Scientist: The target is an Hpt domain-containing protein from Cryobacterium: MTREEGAHLEQAALRDLDEQLGGDSVPQQRFVGDFVALWGVRTERLERALDHAHLHDADVVLLSIRSTSRMLGAVRLEAEAALMHRAVLRGDVSVARAHLPRLCSLGTEACRDLKAHFSL

The starting nanobody, numbered sequentially along its chain, is: QVQLVESGGGSAQPGGSLRLSCAVSGSIANIEVMGWFRQAPGKQRELVARIFHAPETINYADSVKGRFTISRDNGWNTVYLQSNSLKPEDSAVYYCNVGKLNAPLFEIKNYWGQGTQVTVSS

Folding the sequences together gives this model.
């Protein structure tokens, strides 16, 4: 496995992850494992929300993706989610949906990098 | 587990200003976003402004850009909305909103205040 510094995971964020979890007692490794395990379910929920123009649901899912991507240092994933989120906030479903393939690809890459970093 | 109390609403003349405040008490851990929404009679609740925790970024509805300013204290215990150049179209009930990440479900839970009325004379 090749690690690309600065490409998908920001190391400073990973070092500070427990602090970023706030008052929750969720172990860092469990948080990462759950992110990886649930990525597909979250992208499926987002796709359904966009397909049905349920923009409130899309807003909620994208905010969660932005927050967790930031906490994990998944800089590219967080950036794509932010672009998609801005389209949702404008009510522009077609633009938001156009971002979905790239979001999914970046999420898959982030999951791969997280597995390597945490030996999952 | 979080309580939100709005203040600062009231009546204003067109072109006037109001400063809304929202005190956040209870568990403030894992706050990811704080903001203001509003709802005029017969309309859906709409976003006015939000501050995202990390990275700290601010998002405004197009209808208030340049006129309204959202801010917060350093401890995330209070969020403010400085509402300048008020128009009759700004008349609505304004709601404070806090979104917290509910790990491990990876969902944002939203908490809402009871609302404060803003009325701008026509």
């Amino acid at each position: 496995m090749t690690r690309e510094e600065g490409a998908h995971l920001e190391q400073a964020a990973l070092r500070d992850l427990d602090e970023q979890l706030g008052g929750d007692s969720v172990p860092q490794q469990r948080f990462v494992g759950d992110f990886v395990a649930l990525w597909g379910v979250r992208t499926e929920r987002l796709e359904r929300a966009l397909d049905h123009a349920h923009l409130h649901d899309a807003d909620v899912v994208l905010l969660s993706i932005r927050s967790t991507s930031r906490m994990l240092g998944a800089v590219r994933l967080e950036a794509e989610a932010a672009l998609m989120h801005r389209a949702v906030l404008r009510g522009d479903v077609s633009v938001a949906r156009a971002h979905l393939p790239r979001l999914c690809s970046l999420g898959t890459e982030a999951c791969r990098d997280l597995k390597a970093h945490f030996s999952l | 587990q979080v309580q939100l109390v709005e203040s600062g609403g009231g009546s204003a003349q067109p072109g006037g200003s109001l400063r809304l405040s929202c005190a956040v008490s209870g568990s403030i851990a894992n706050i990811e976003v704080m903001g203001w929404f509003r709802q005029a009679p017969g309309k859906q609740r709409e976003l006015v402004a939000r501050i995202f925790h990390a990275p700290e970024t601010i998002n405004y509805a197009d209808s208030v850009k340049g006129r309204f300013t959202i801010s917060r204290d350093n401890g995330w215990n209070t969020v403010y909305l400085q509402s300048n150049s008020l128009k009759p179209e700004d008349s609505a009930v304004y709601y404070c909103n806090v979104g917290k990440l509910n790990a491990p479900l990876f969902e944002i839970k939203n908490y809402w205040g009871q609302g404060t009325q803003v009325t701008v004379s026509s």

Colleague: Every structure and outcome here is computed by prediction, not measured in an assay.

Scientist: The first mutant combines Phe52→Asn, Ile58→Pro and Ile108→Glu. Binder Phe52 rests against target Leu63 and His85, Ile108 meets target Leu63 and Ser64, and Ile58 has no steady contact. Is this affinity-enhancing, affinity-reducing or neutral?

Colleague: Affinity-reducing, as predicted, so the starting design remains the parent. No reliable binding pose emerges. Losing two hydrophobic contacts could explain that, though proline might also distort the backbone.

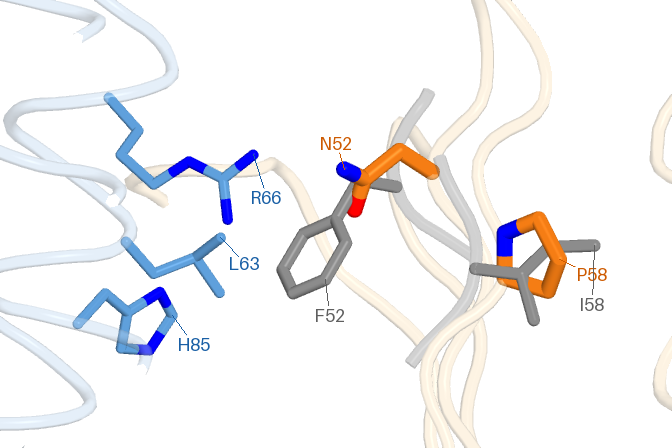
Phe52→Asn and Ile58→Pro are overlaid on the parent's pose near target Leu63, Arg66 and His85, with old side chains gray, new ones orange and target residues blue. Only one of the repeated predictions is pictured each time, with dashes for its possible hydrogen bonds; some don't hold up in repeat predictions, and the text doesn't count them.

Scientist: In CDR2, Ala54 grazes target Arg70. Is Ala54→Val a favourable change?

Colleague: Yes, it is predicted to be favourable, and it joins the parent. Valine still only grazes Arg70, while CDR3 rearranges its backbone hydrogen bonds to target Arg42 and Ser64. The local contact doesn't explain the gain.

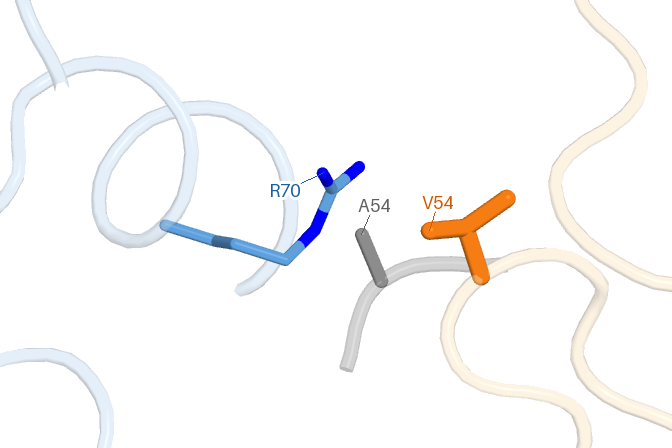
Ala54→Val is shown beside target Arg70.

Scientist: After Phe52→Asn alone, replacing the ring against target Leu63 and His85, does the nanobody bind more or less avidly?

Colleague: Less avidly, the prediction suggests, so Phe52 stays. The mutant cannot be placed with confidence. A small polar amide probably cannot cover that patch as the ring does.

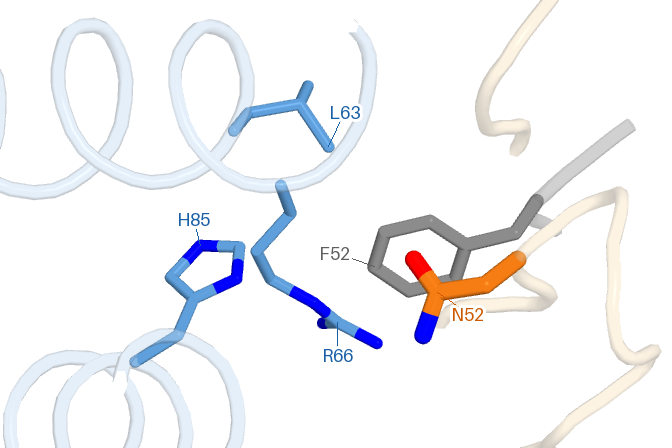
Phe52→Asn is shown with target Leu63, Arg66 and His85.

Scientist: In CDR3, Leu101 touches target Ser67 and Met71, while Ile108 lies against target Leu63 and Ser64, its backbone hydrogen-bonded to the latter. How would you classify Leu101→Pro with Ile108→Lys?

Colleague: Strongly affinity-reducing in the model, and the parent stands. There is no convincing pose. Proline may bend the loop, and lysine brings charge to a hydrophobic contact, but their effects can't be separated.

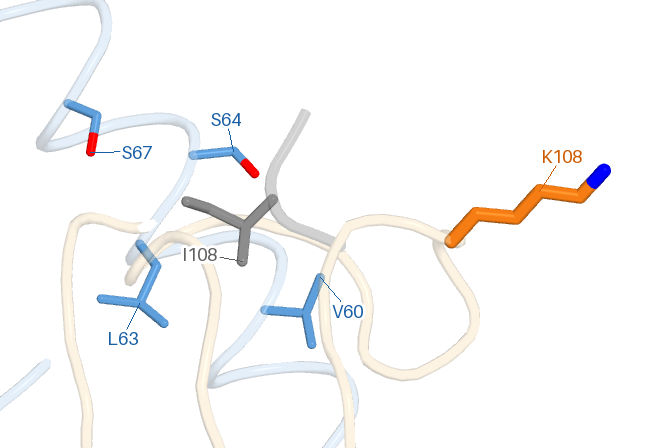
Ile108→Lys is overlaid on the parent's pose near target Val60, Leu63, Ser64 and Ser67.

Scientist: Neither Gly99 nor Ala103 in CDR3 touches the target consistently. Could you say whether Gly99→Ala with Ala103→Leu is favourable?

Colleague: Yes, favourable by prediction, and both carry forward. Leu103 reaches target Phe31, while Ala99 still has no steady contact. The added hydrophobic contact is a plausible cause, although alanine could also steady the loop.

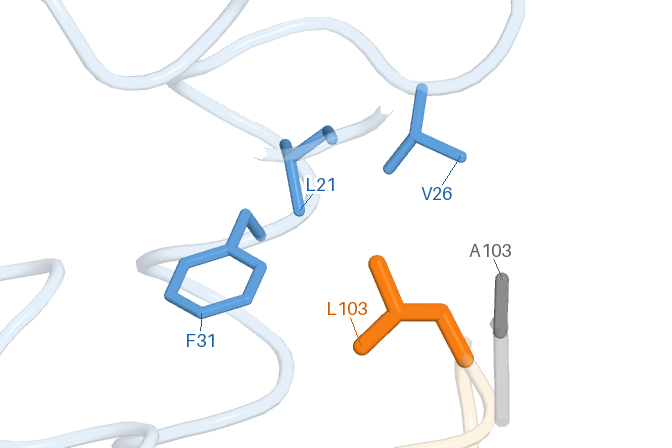
Ala103→Leu is shown with target Leu21, Val26 and Phe31.

Scientist: Binder Phe52 now contacts target Leu63, His85 and Leu89, and binder Asn59 brushes that same Leu89. After Phe52→Thr with Asn59→Trp, is binding more or less avid?

Colleague: Far less avid, as modelled, so neither is kept. The pose becomes uncertain. That fits a need for the ring at 52, though tryptophan's bulk may contribute.

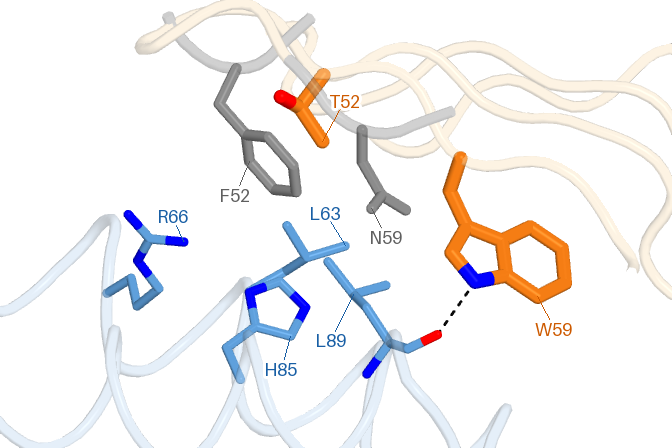
Phe52→Thr and Asn59→Trp are shown with target Leu63, His85 and Leu89.

Scientist: Glu32 in CDR1 touches and hydrogen-bonds to target Ser67 and forms a salt bridge with target Arg70. Leu105 in CDR3 skims target Leu38. Classify Glu32→Arg with Leu105→Phe.

Colleague: Neutral for predicted affinity, so the parent is unchanged. Arg32 still touches Ser67, and Phe105 only skims Leu38. The salt bridge seems dispensable, unless the phenylalanine offsets its loss.

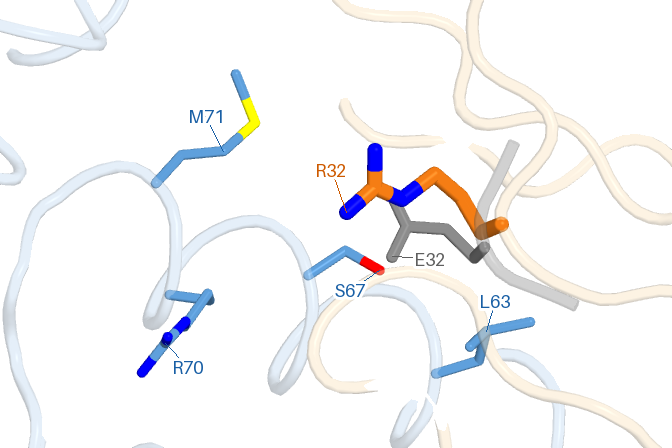
Glu32→Arg is shown with target Leu63, Ser67, Arg70 and Met71.

Scientist: Asn110 in CDR3 has no steady partner on the target. Is Asn110→Glu favourable?

Colleague: Yes, the prediction favours it, and it enters the parent. Glu110 hydrogen-bonds to target His56, probably because the longer side chain brings an acceptor within reach.

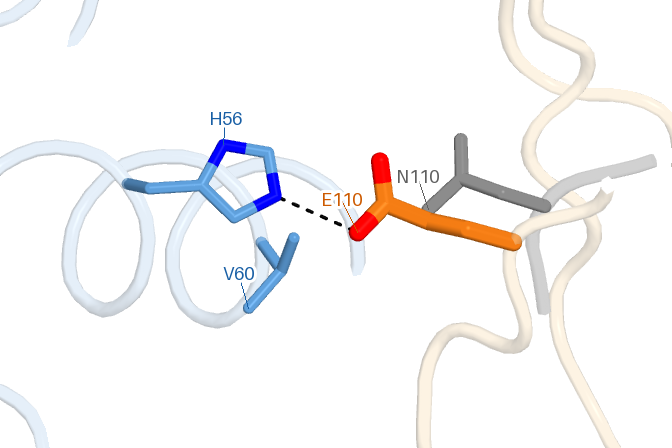
Asn110→Glu is shown with target His56 and Val60.

Scientist: Binder Leu101 now sits against target Ser64 and Thr68, and Ile108 against target Val60, Leu63 and Ser64. After Leu101→Met with Ile108→Tyr, does it bind more or less avidly?

Colleague: Much less avidly, by prediction, and both are dropped. Met101 meets target Met71, and Tyr108 keeps only Leu63. The pose shifts, with binder Leu103 leaving target Phe31 and binder Phe106 leaving target Asp34 and Phe35. The longer side chains may not fit against this helix.

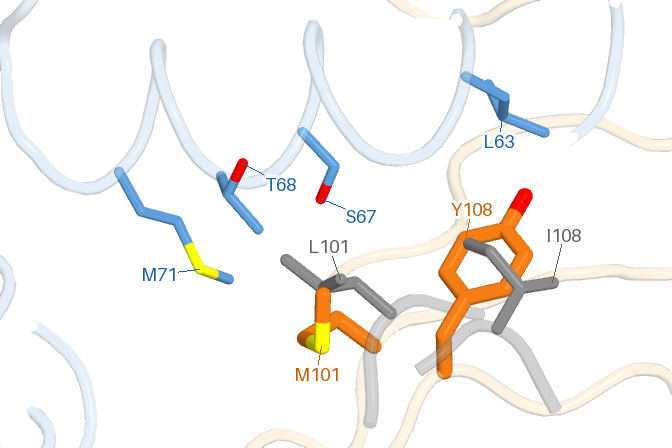
Leu101→Met and Ile108→Tyr are shown near target Leu63, Thr68 and Met71, with the parent overlaid on the mutant's pose.

Scientist: Take Asn59→Ser with Leu101→Ile, where the asparagine brushes target Leu89 and the leucine contacts target Ser64 and Thr68. Enhancing, reducing or neutral?

Colleague: Predicted affinity is reduced, so the parent stays. Ser59 still brushes Leu89, but Ile101 only grazes its target neighbours. Branching nearer the backbone may spoil the fit, though this mutant doesn't isolate that.

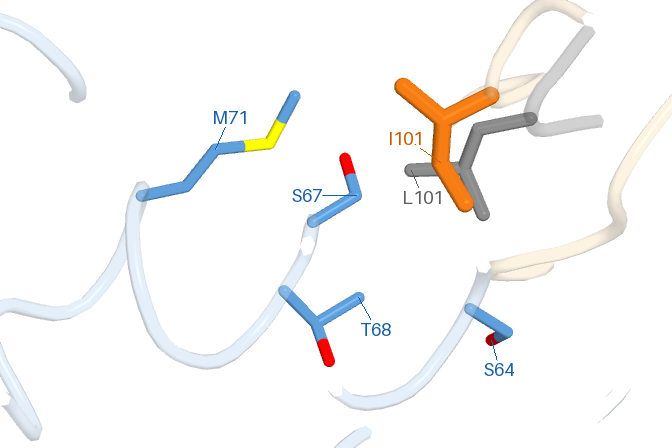
Leu101→Ile is shown with target Ser64, Ser67, Thr68 and Met71.

Scientist: Phe106 in CDR3 nestles among target Phe31, Asp34, Phe35, Leu38, Arg42 and Thr68, with a backbone hydrogen bond to Ser64. Is Phe106→Tyr favourable?

Colleague: No, it is computed to be unfavourable, and phenylalanine stays. Tyr106 retains only the packing against Phe31, and its backbone bonds to Arg42 instead. Binder Leu103 also loses target Phe31. The largely hydrophobic pocket probably accommodates the hydroxyl poorly.

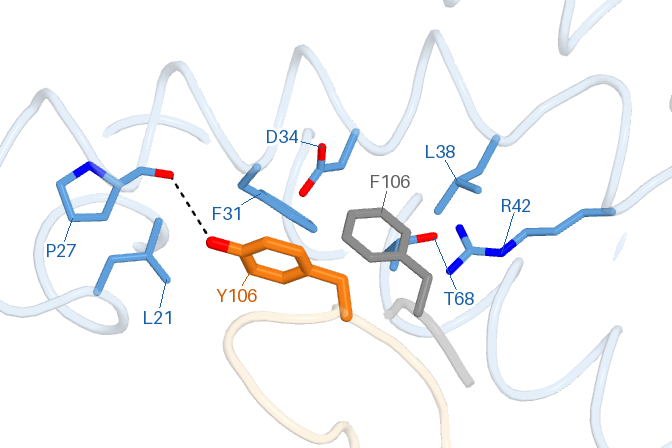
Phe106→Tyr is shown with target Phe31, Asp34, Leu38, Arg42 and Thr68.

Scientist: After Leu101→His alone, at the contact with target Ser64 and Thr68, is binding more or less avid?

Colleague: Far less avid in the model, so leucine remains. His101 makes only glancing contact with target Ser67, Arg70 and Met71, and binder Glu110 ends up near the like-charged target Asp59. Together with the other mutants at 101, this suggests that both leucine's shape and its hydrophobicity matter.

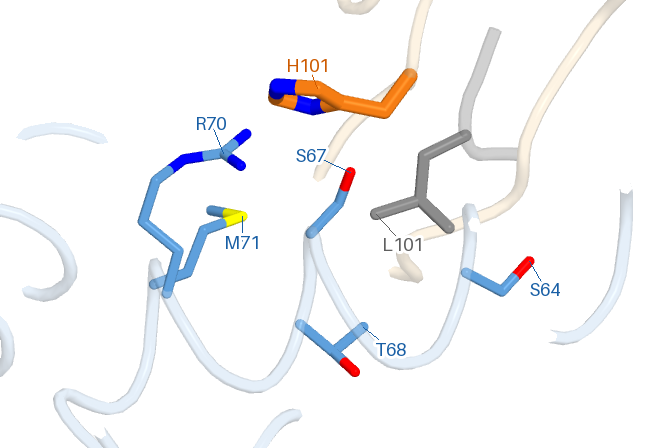
Leu101→His is shown with target Ser64, Ser67, Thr68, Arg70 and Met71.

Scientist: In CDR3, Pro104 lightly touches target Asp34 and Leu38, and Glu107 has no steady contact. How do you classify Pro104→Ile with Glu107→Arg?

Colleague: Affinity-enhancing by prediction, and this becomes the parent. The Ile104 backbone hydrogen-bonds to target Arg30, Arg107 grazes target Arg42 and Ser64, and binder Leu103 gains target Met71. Removing proline may let the loop settle, but either substitution could be responsible.

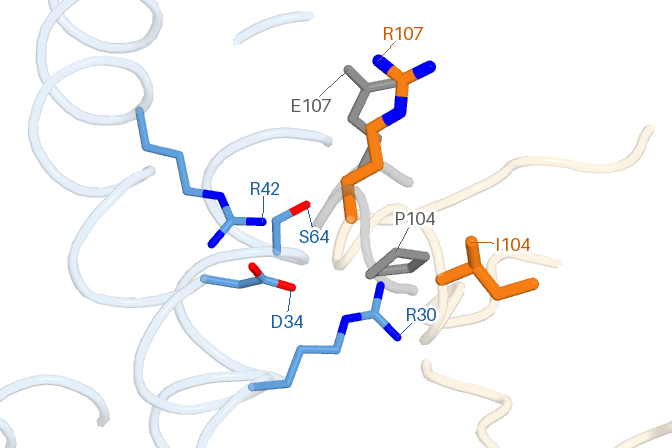
Pro104→Ile and Glu107→Arg are shown with target Arg30, Asp34, Arg42 and Ser64.

Scientist: Is Glu32→Tyr with Arg107→Gln favourable? The glutamate touches target Ser67 and pairs with Arg70, while the binder's arginine grazes target Arg42 and Ser64.

Colleague: No, it is predicted to be highly unfavourable, and neither is kept. No dependable pose appears. Since the Arg32 mutant tolerates losing the salt bridge, tyrosine's ring or the change at 107 seems a likelier cause.

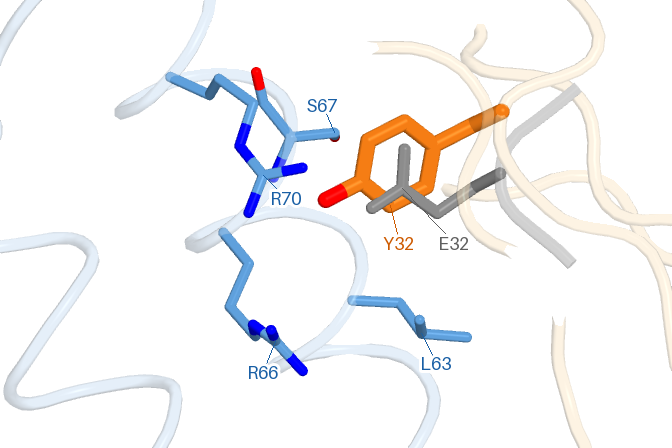
Glu32→Tyr is shown with target Leu63, Arg66, Ser67 and Arg70.

Scientist: In CDR1, Ile31 lacks a steady contact and Val33 rests on target Leu63. After Ile31→Leu and Val33→Ala, plus Arg107→Trp at the light contact with target Arg42 and Ser64, is binding more or less avid?

Colleague: More avid, as modelled, and all three carry forward. Trp107 lies against target Arg42, Val61 and Ser64. Leu31 has no steady contact, and Ala33 only brushes Leu63, which binder Glu32 now meets. The broad indole ring plausibly helps, though its share isn't isolated.

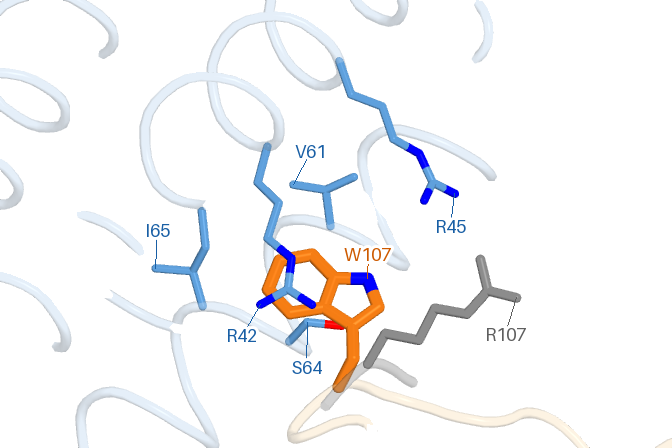
Arg107→Trp is shown with target Arg42, Arg45, Val61, Ser64 and Ile65.

Scientist: Arg50 in CDR2 forms a salt bridge with target Asp59. Classify Arg50→Glu.

Colleague: Strongly affinity-reducing in the prediction, so arginine stays. Glu50 puts a negative charge beside Asp59, and binder Asn30 loses its hydrogen bond to target Gln20. Turning attraction into repulsion is the likely cause.

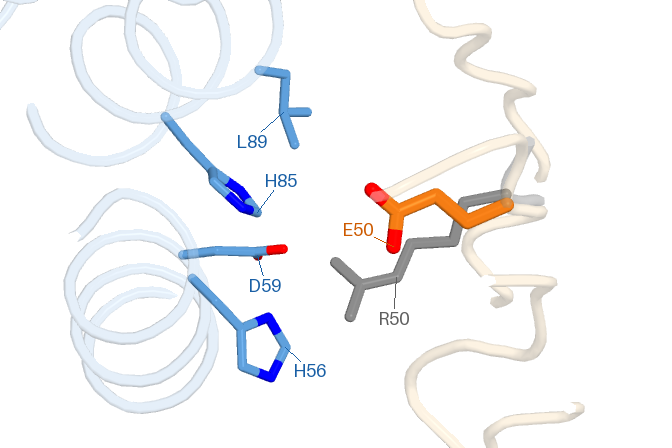
Arg50→Glu is shown with target His56, Asp59, His85 and Leu89.

Scientist: Which design is best overall?

Colleague: The one carrying Ile31→Leu, Val33→Ala, Ala54→Val, Gly99→Ala, Ala103→Leu, Pro104→Ile, Glu107→Trp and Asn110→Glu. It is predicted to bind far better than the start, with a confidently modelled interface: QVQLVESGGGSAQPGGSLRLSCAVSGSIANLEAMGWFRQAPGKQRELVARIFHVPETINYADSVKGRFTISRDNGWNTVYLQSNSLKPEDSAVYYCNVAKLNLILFWIKEYWGQGTQVTVSS

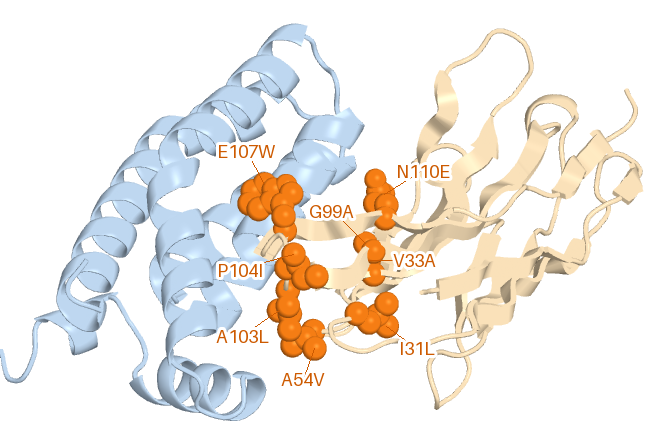
The whole complex shows the target in pale blue and the binder in pale orange, with side chains that differ from the start as orange spheres.

Scientist: What does this target want from a binder?

Colleague: The predictions favour closely fitted hydrophobic side chains against its helices. Binder Phe52 covers target Leu63, His85 and Leu89, Leu101 meets target Ser67 and Met71, and Ile108 covers target Val60, Leu63 and Ser64. Binder Phe106 sits among target Phe31, Phe35, Thr68, Met71 and Leu72. Leucine at 103 and tryptophan at 107 extend this surface, though each arrives alongside other substitutions.

They also favour a positive residue at 50 facing target Asp59, and a hydrogen-bond acceptor at 110 that reaches target His56. They argue against negative charge at 50, small polar residues at 52, histidine at 101 and an added hydroxyl at 106. The other replacements at 101, charged residues or tyrosine at 108, and tyrosine at 32 also look risky, though that evidence comes only from combined substitutions.